Designing an antibody Fv against a bacterial carrier domain-containing protein

The target is a bacterial carrier domain-containing protein: MNRQEIEDIVLDTVATILKRPLDAGLNSTRSSIVEWDSLKHVEIMFALEDELGTEFSEEELAQLDSVMKIVDVVAARQAA

The starting Fv, with heavy (HC) and light (LC) chains each numbered sequentially: VH: QVQLQESGPGLVKPSQTLSLTCSFSGFSLPADRASVGWIRQPSGKGLEWLAYIGGSGLKFYNPSLKSRLTISKDTSKNQVSLKITSVTAADTAVYFCARALNAEMDYWGQGTLVTVSS VL: DIQMTQSTSSLSASVGDRVTITCRASQRKIFFVAWYQQKPGKAVKLLIYYDDKLQSGVPSRFSGSGSGTDYTLTISSLQQEDFATYFCQQKGVRTSTFGQGTKLEIK

Predicted starting complex, target first:
Amino acid sequence: MNRQEIEDIVLDTVATILKRPLDAGLNSTRSSIVEWDSLKHVEIMFALEDELGTEFSEEELAQLDSVMKIVDVVAARQAA
Amino acid sequence: QVQLQESGPGLVKPSQTLSLTCSFSGFSLPADRASVGWIRQPSGKGLEWLAYIGGSGLKFYNPSLKSRLTISKDTSKNQVSLKITSVTAADTAVYFCARALNAEMDYWGQGTLVTVSS
Amino acid sequence: DIQMTQSTSSLSASVGDRVTITCRASQRKIFFVAWYQQKPGKAVKLLIYYDDKLQSGVPSRFSGSGSGTDYTLTISSLQQEDFATYFCQQKGVRTSTFGQGTKLEIK
């Protein structure tokens, strides 16, 4: 899966679960989006594990608080 | 300004491959991060989602039909194509293409009737 | 694998009526519901997305609501042009499923 495919999946999953468009696109962050609370974050990250065939550590669930960070980690993991 | 138009053969014989093309204008799959999907409706029945393809080339298929479906795009022509192999009378339907962004399918074509008959 | 059931296939109503069309998901794990209007010979129109967001250009008499497994489309004061077939659709991340449709007819 290439990086652009990962980007599309992450953007679609986040927007779908938050039920809003992501005006900042790949620059979207949890701190800038009030709907992106802790419950929604867990929902997003578990859905992404399913869609991307990966597992996020407890530390990653806490640290990956933006679309770009999630994409970077997943893309790096698939390149390895 | 977004417009989509389906084209297809009208009539296809059983066991052949049905080929459909969606030509669209007013948006770009990669630039707008849009997807184009195919939906069909047998006469007097509901809507059945078939497949969609995004600007990245990421493809999704209805699991019940996946083995018979192939979706592809030609970004330079603003076209998306769908092939359905081994058609039967059950594949007789009006076929629509539609655009999706992060919302559901916000613009639809008029549809094209395809009849599978001997 | 998620099915959307519109238990009413046909509904009769008069101009001015408040109309409610229902849709039920077979499982609680759906992300959102959208609603569509279909008239013979016309392109299908998106009415409601993200459960309750009104699509641009759609009259404000249309509204969506619901959560969990139960979702509704409401037309607050039915107009002549609203006689059509209405479909709900659930959106998953990679899949979607339509309901069977509800035809809204003149009483």

All structures and binding effects described here are computed predictions, not laboratory measurements.

1. Is LC D51N, which replaces an aspartate salt-bridged to target Lys19, likely to hurt binding? Yes, badly, and the start remains the reference, our best design so far. The model cannot place the variant with confidence. Asparagine has nearly the same shape but no charge, which suggests that the charge matters.

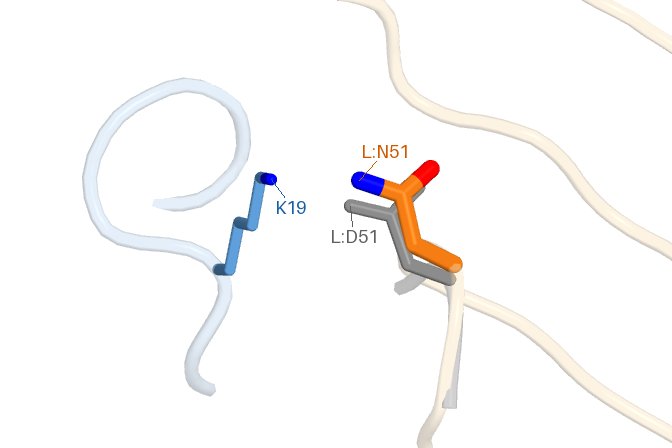
LC D51N near target Lys19, overlaid on the earlier pose, with the old side chain gray, the new one orange and target residues blue. In every panel, a dashed line is a polar contact in that particular model; the description keeps to bonds found in a majority of the models.

2. HC Asn102 grazes target Asp12 and Ala15, while HC Glu104 has no steady contact. Would HC N102Y with E104I outcompete the reference? Yes, by a wide predicted margin, and both mutations carry forward. Tyr102 lies against target Leu11, Ala15, Pro21 and Leu22 and hydrogen-bonds to the Leu22 backbone, while Ile104 just reaches Pro21. Covering this nonpolar patch probably helps, though the two contributions cannot be separated here.

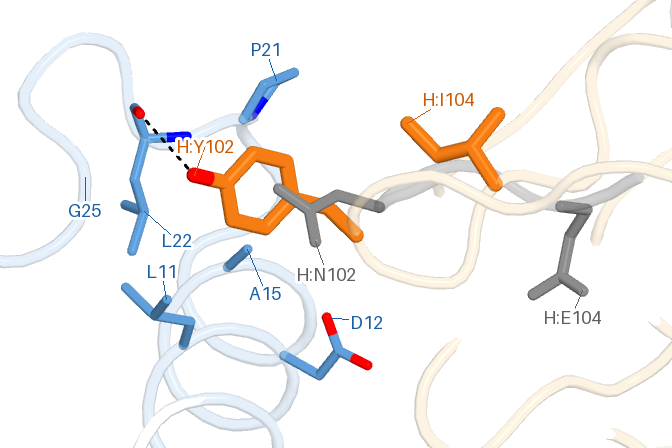
HC N102Y and E104I with target Leu11, Ala15, Pro21 and Leu22.

3. LC Val93 touches target Asp12, Thr13 and Glu51, and LC Arg94 holds Glu51 through a salt bridge and a backbone hydrogen bond. Should LC V93N with R94N keep, gain or lose binding? It is likely to lose binding. Both asparagines hydrogen-bond to Glu51, but apparently cannot make up for the lost charge pair and broader packing.

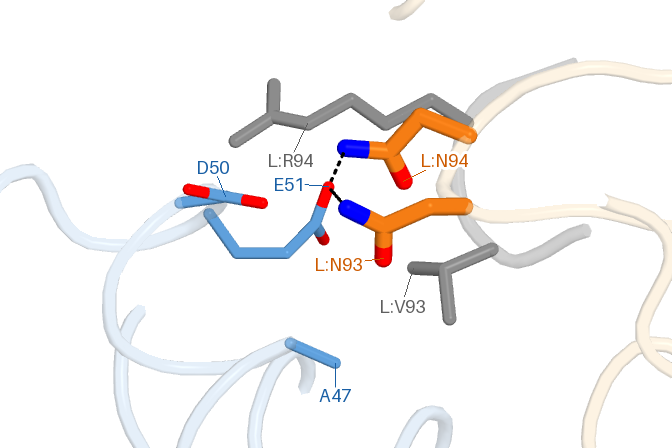
LC V93N and R94N near target Ala47, Asp50 and Glu51, with the old binder overlaid on the new pose.

4. Does HC Y102L, which replaces the ring covering target Leu11, Ala15, Pro21 and Leu22, strengthen the hold? No, predicted binding gets much weaker. Leucine keeps only Ala15 and loses the backbone hydrogen bond, and new LC contacts with target Lys19 and Asp12 do not compensate. Being hydrophobic seems insufficient without tyrosine's reach and hydroxyl.

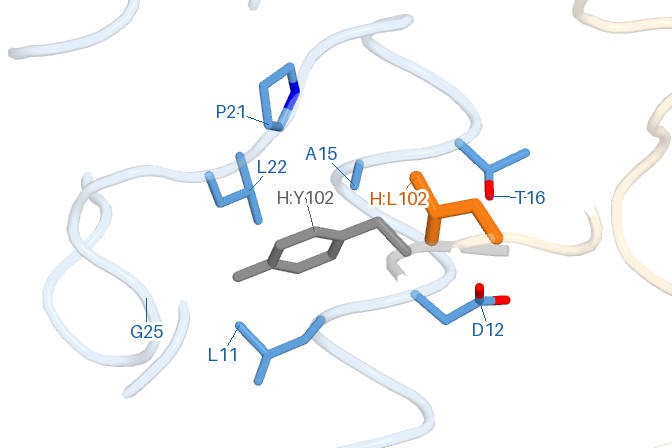
HC Y102L with target Leu11, Ala15, Pro21 and Leu22.

5. Is LC D51Q, at the salt bridge to target Lys19, likely to harm the interaction? Yes, it probably does. Glutamine still rests against the lysine, but a neutral contact appears to be a poor substitute for opposite charges.

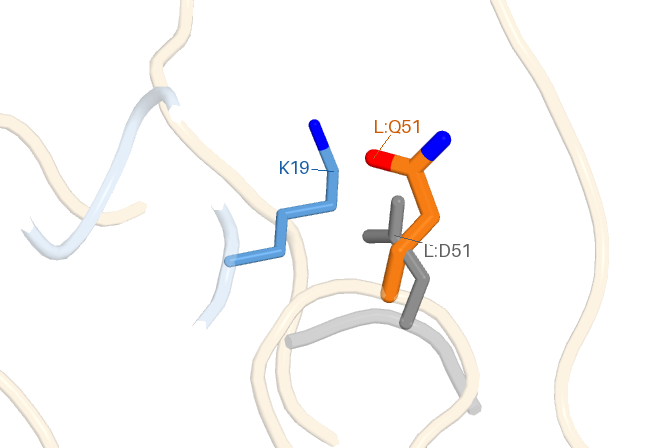
LC D51Q beside target Lys19.

6. HC Val36 makes no lasting contact with the target. Would HC V36F beat the reference? No, it would plausibly lose. Phenylalanine makes no lasting contact either, so the interface does not explain the result. The larger ring may disturb the antibody's own packing.

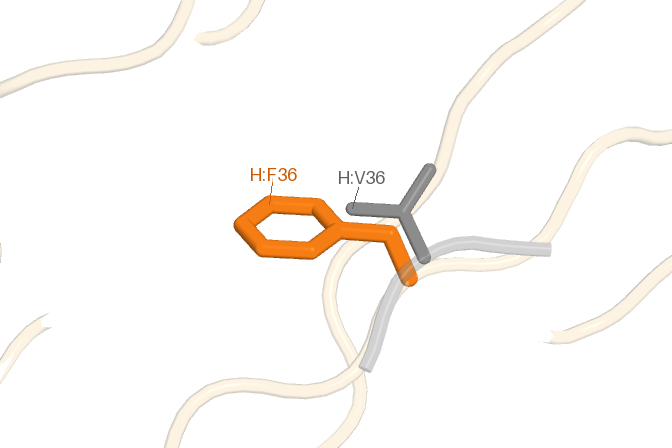
HC V36F, with no target residue close enough to draw.

7. HC Ala100 has no steady target contact, and LC Phe31 leans on target Thr16. How should HC A100P with LC F31S fare? A large loss of binding is expected. Ser31 still meets Thr16 and Pro100 finds no partner. LC Phe32 gains target Lys19, but HC Tyr102 loses target Leu11. Proline may distort its loop, or the missing ring may matter; the pair leaves this open.

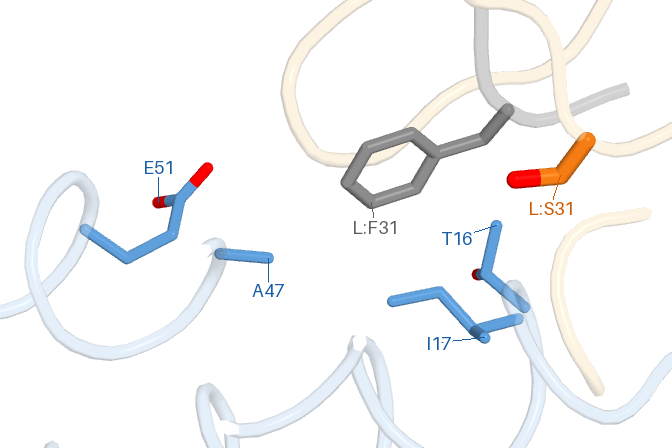
LC F31S with target Thr16, Ile17, Ala47 and Glu51.

8. HC Leu58 sits against target Glu5 and Ile9, and LC Tyr50 against target Lys19 and Arg20. Does HC L58Y with LC Y50V tighten the grip? No, modelled binding is far weaker. No reliable pose emerges, so crowding at the first site and lost packing at the second are only possibilities.

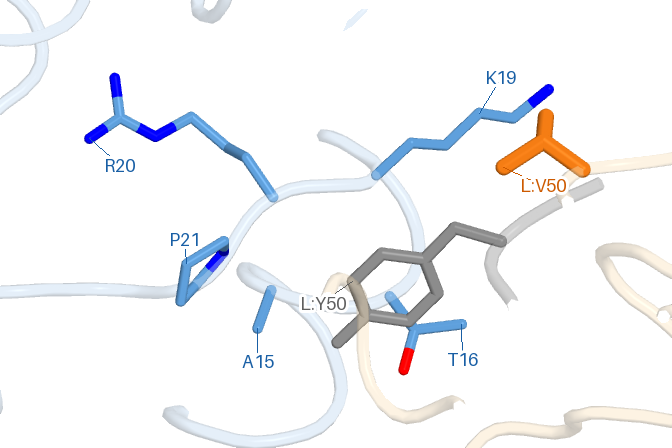
LC Y50V with target Thr16, Lys19 and Arg20.

9. Is HC Y102E likely to hurt, given that the tyrosine spans target Leu11, Ala15, Pro21 and Leu22? Yes, the predicted damage is large. Glutamate retains Ala15 and Pro21 but loses both leucines and the backbone hydrogen bond, while the LC again gains contacts with target Lys19 and Asp12. A charged group probably suits this nonpolar patch poorly, and like leucine it lacks the broad ring.

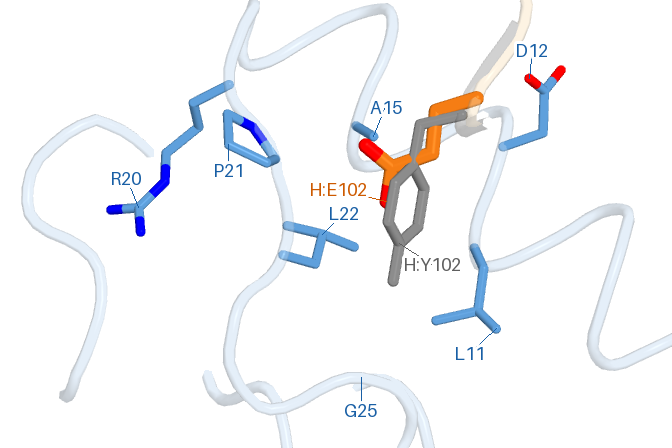
HC Y102E with target Leu11, Ala15, Pro21 and Leu22.

10. HC Ala103 only brushes target Asp12 and Thr16. Would HC A103L outcompete the reference? Yes, it is predicted to win comfortably, and it becomes the new reference. Leucine packs against Asp12, although LC Arg94 loses some packing with target Glu51. The longer side chain likely fills space that alanine leaves empty beside the target helix.

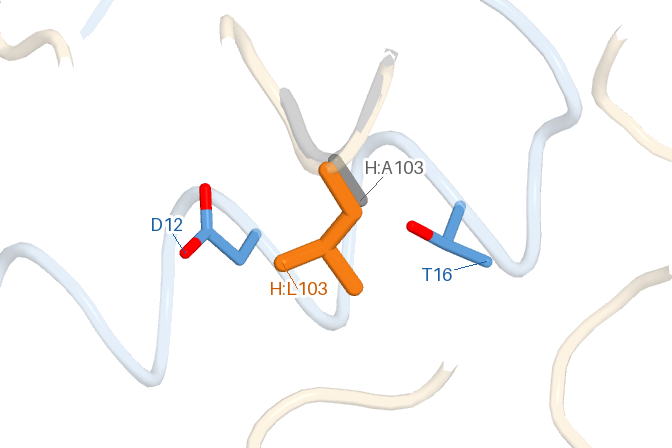
HC A103L with target Asp12 and Thr16.

11. Should LC D51A, which trims the aspartate paired with target Lys19, keep, gain or lose binding? A loss is likely. Alanine has no steady contact. Neighboring LC Asp52 takes over the salt bridge and LC Phe31 picks up target Ala47, which may soften the loss without repairing it.

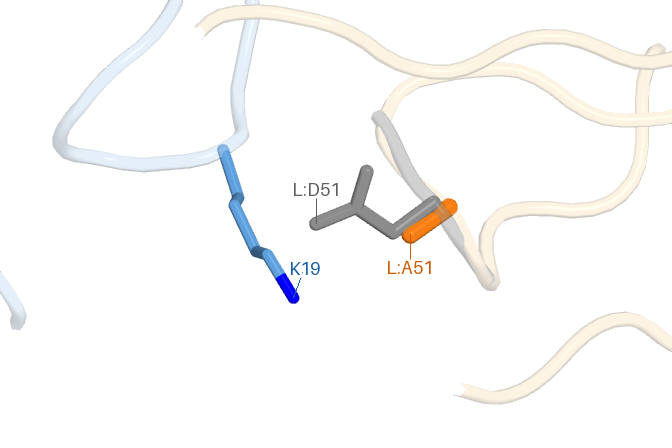
LC D51A beside target Lys19.

12. HC Ser56 touches target Gln4 and Glu5 and hydrogen-bonds to Asp8, while HC Tyr102 covers the nonpolar patch. Does HC S56N with Y102H strengthen binding? No, it falls sharply in the prediction, and the placement becomes uncertain. The result fits the other losses at HC 102, but either mutation could be responsible.

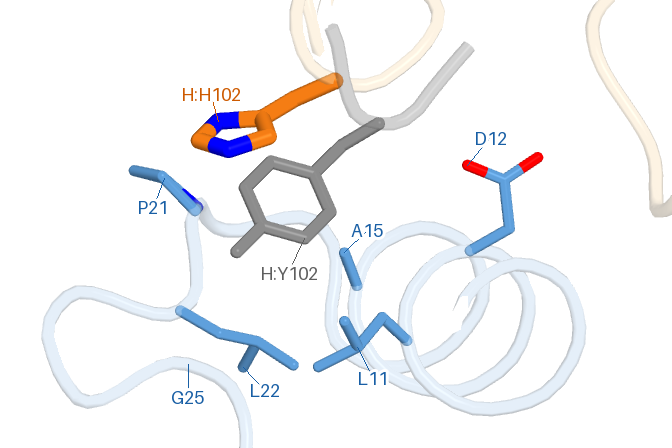
HC Y102H with target Leu11, Ala15, Pro21 and Leu22.

13. HC Arg33 forms salt bridges with target Glu7 and Asp8 and lies along Leu11. Is HC R33F likely to hurt? Yes, severely, according to the model, which finds no dependable pose. Phenylalanine could in principle pack against a leucine, but it cannot pair with the acids, and that is the probable cost.

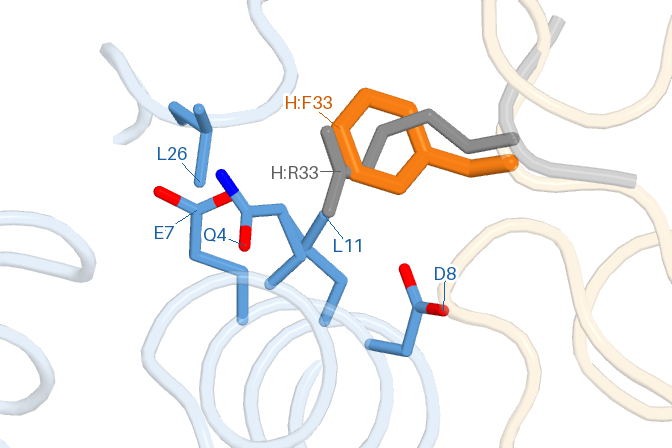
HC R33F near target Glu7, Asp8 and Leu11, overlaid on the earlier pose.

14. Would LC D51Y, which swaps the charged partner of target Lys19 for a ring, beat the reference? No, it is expected to trail far behind. The pose is too uncertain to read contacts from. As with every other replacement here, the negative charge is gone, and extra bulk may add to the problem.

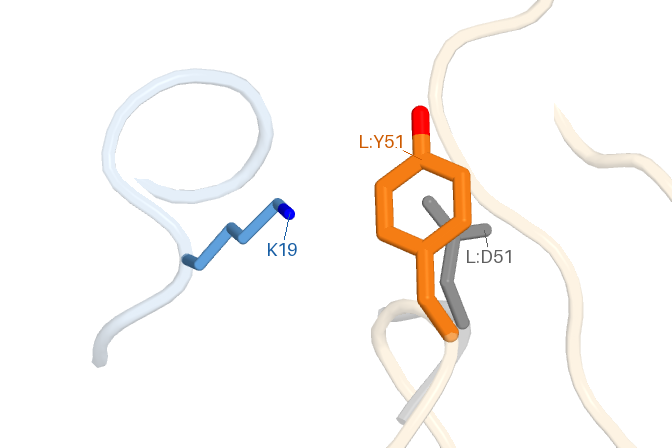
LC D51Y beside target Lys19.

15. HC Gly57 makes only glancing contact with target Glu5. What should HC G57K do to binding? It likely weakens it a great deal. Lysine forms no salt bridge and still only skims Glu5, while the LC gains packing with target Ile17 and Glu51. These contacts do not explain the drop; perhaps the loop needs a backbone shape that favors glycine.

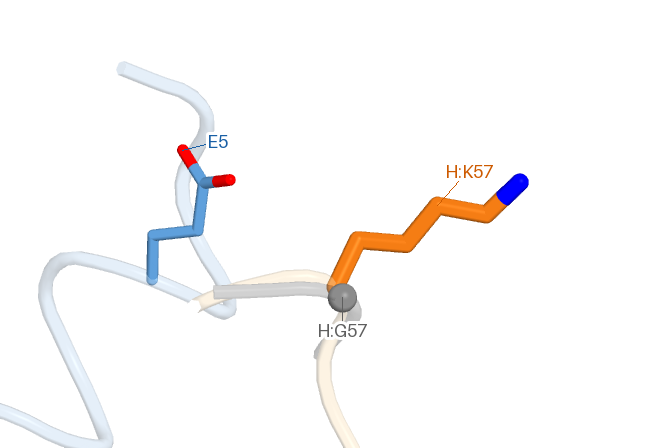
HC G57K beside target Glu5.

16. HC Gly54 has no steady partner on the target. Does HC G54Y strengthen the hold? Yes, predicted binding improves, and this design becomes the reference. Tyrosine packs against target Asp8 and Asp12 and hydrogen-bonds to Asp12, while HC Arg33 gains a hydrogen bond to the target Gln4 backbone. The ring seems to bridge a gap, with a hydroxyl that suits the acidic surface.

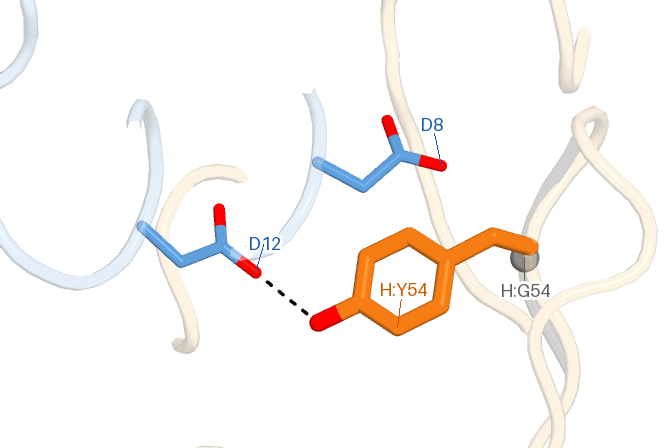
HC G54Y with target Asp8 and Asp12.

17. LC Tyr50 now contacts target Thr16, Lys19 and Arg20. Is LC Y50V on its own likely to hurt? Yes, a large loss is predicted. Valine reaches only Lys19, and HC Tyr102 loses its packing against target Leu22. The ring probably offers the target's long basic side chains a broad surface that valine cannot match.

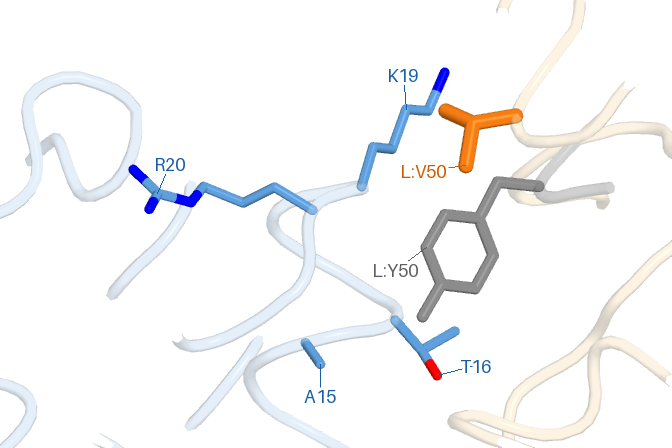
LC Y50V with target Ala15, Thr16, Lys19 and Arg20.

The best design overall is design 16, which carries HC G54Y, N102Y, A103L and E104I and is predicted to bind far better than the start: VH: QVQLQESGPGLVKPSQTLSLTCSFSGFSLPADRASVGWIRQPSGKGLEWLAYIYGSGLKFYNPSLKSRLTISKDTSKNQVSLKITSVTAADTAVYFCARALYLIMDYWGQGTLVTVSS VL: DIQMTQSTSSLSASVGDRVTITCRASQRKIFFVAWYQQKPGKAVKLLIYYDDKLQSGVPSRFSGSGSGTDYTLTISSLQQEDFATYFCQQKGVRTSTFGQGTKLEIK

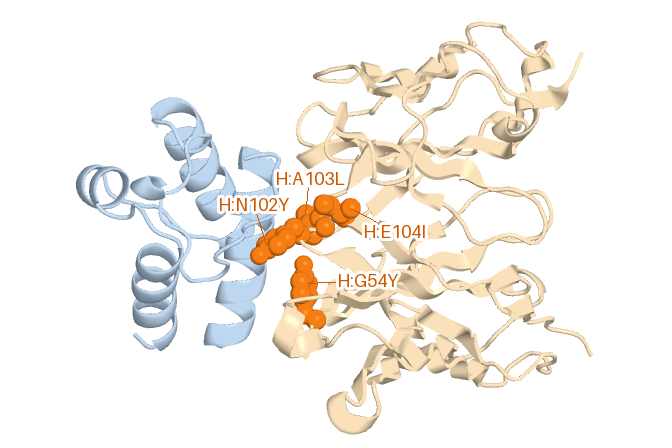
The final complex, with the target pale blue, the binder pale orange and side chains that differ from the start as orange spheres.

What does this target want from a binder? Along its acidic helix, the predictions favor arginine at HC 33 for target Glu7 and Asp8, tyrosine at HC 54 for Asp8 and Asp12, and leucine at HC 103 against Asp12. Over the nonpolar patch of target Leu11, Ala15, Pro21 and Leu22, they favor tyrosine at HC 102, which combines broad packing with a backbone hydrogen bond. HC Ser56, Leu58 and Ile104 accompany these, though none is tested alone.

On the LC, the predictions favor an aromatic ring at 50 against target Lys19 and Arg20, and aspartate at 51 to pair with Lys19. LC Phe31 near target Thr16 and LC Arg94 opposite target Glu51 also look worth keeping, although that evidence comes from paired mutations.

The changes to avoid are neutralizing those salt bridges, shrinking the interface rings, and adding bulk where it finds no new partner, as with phenylalanine at HC 36 or lysine at HC 57.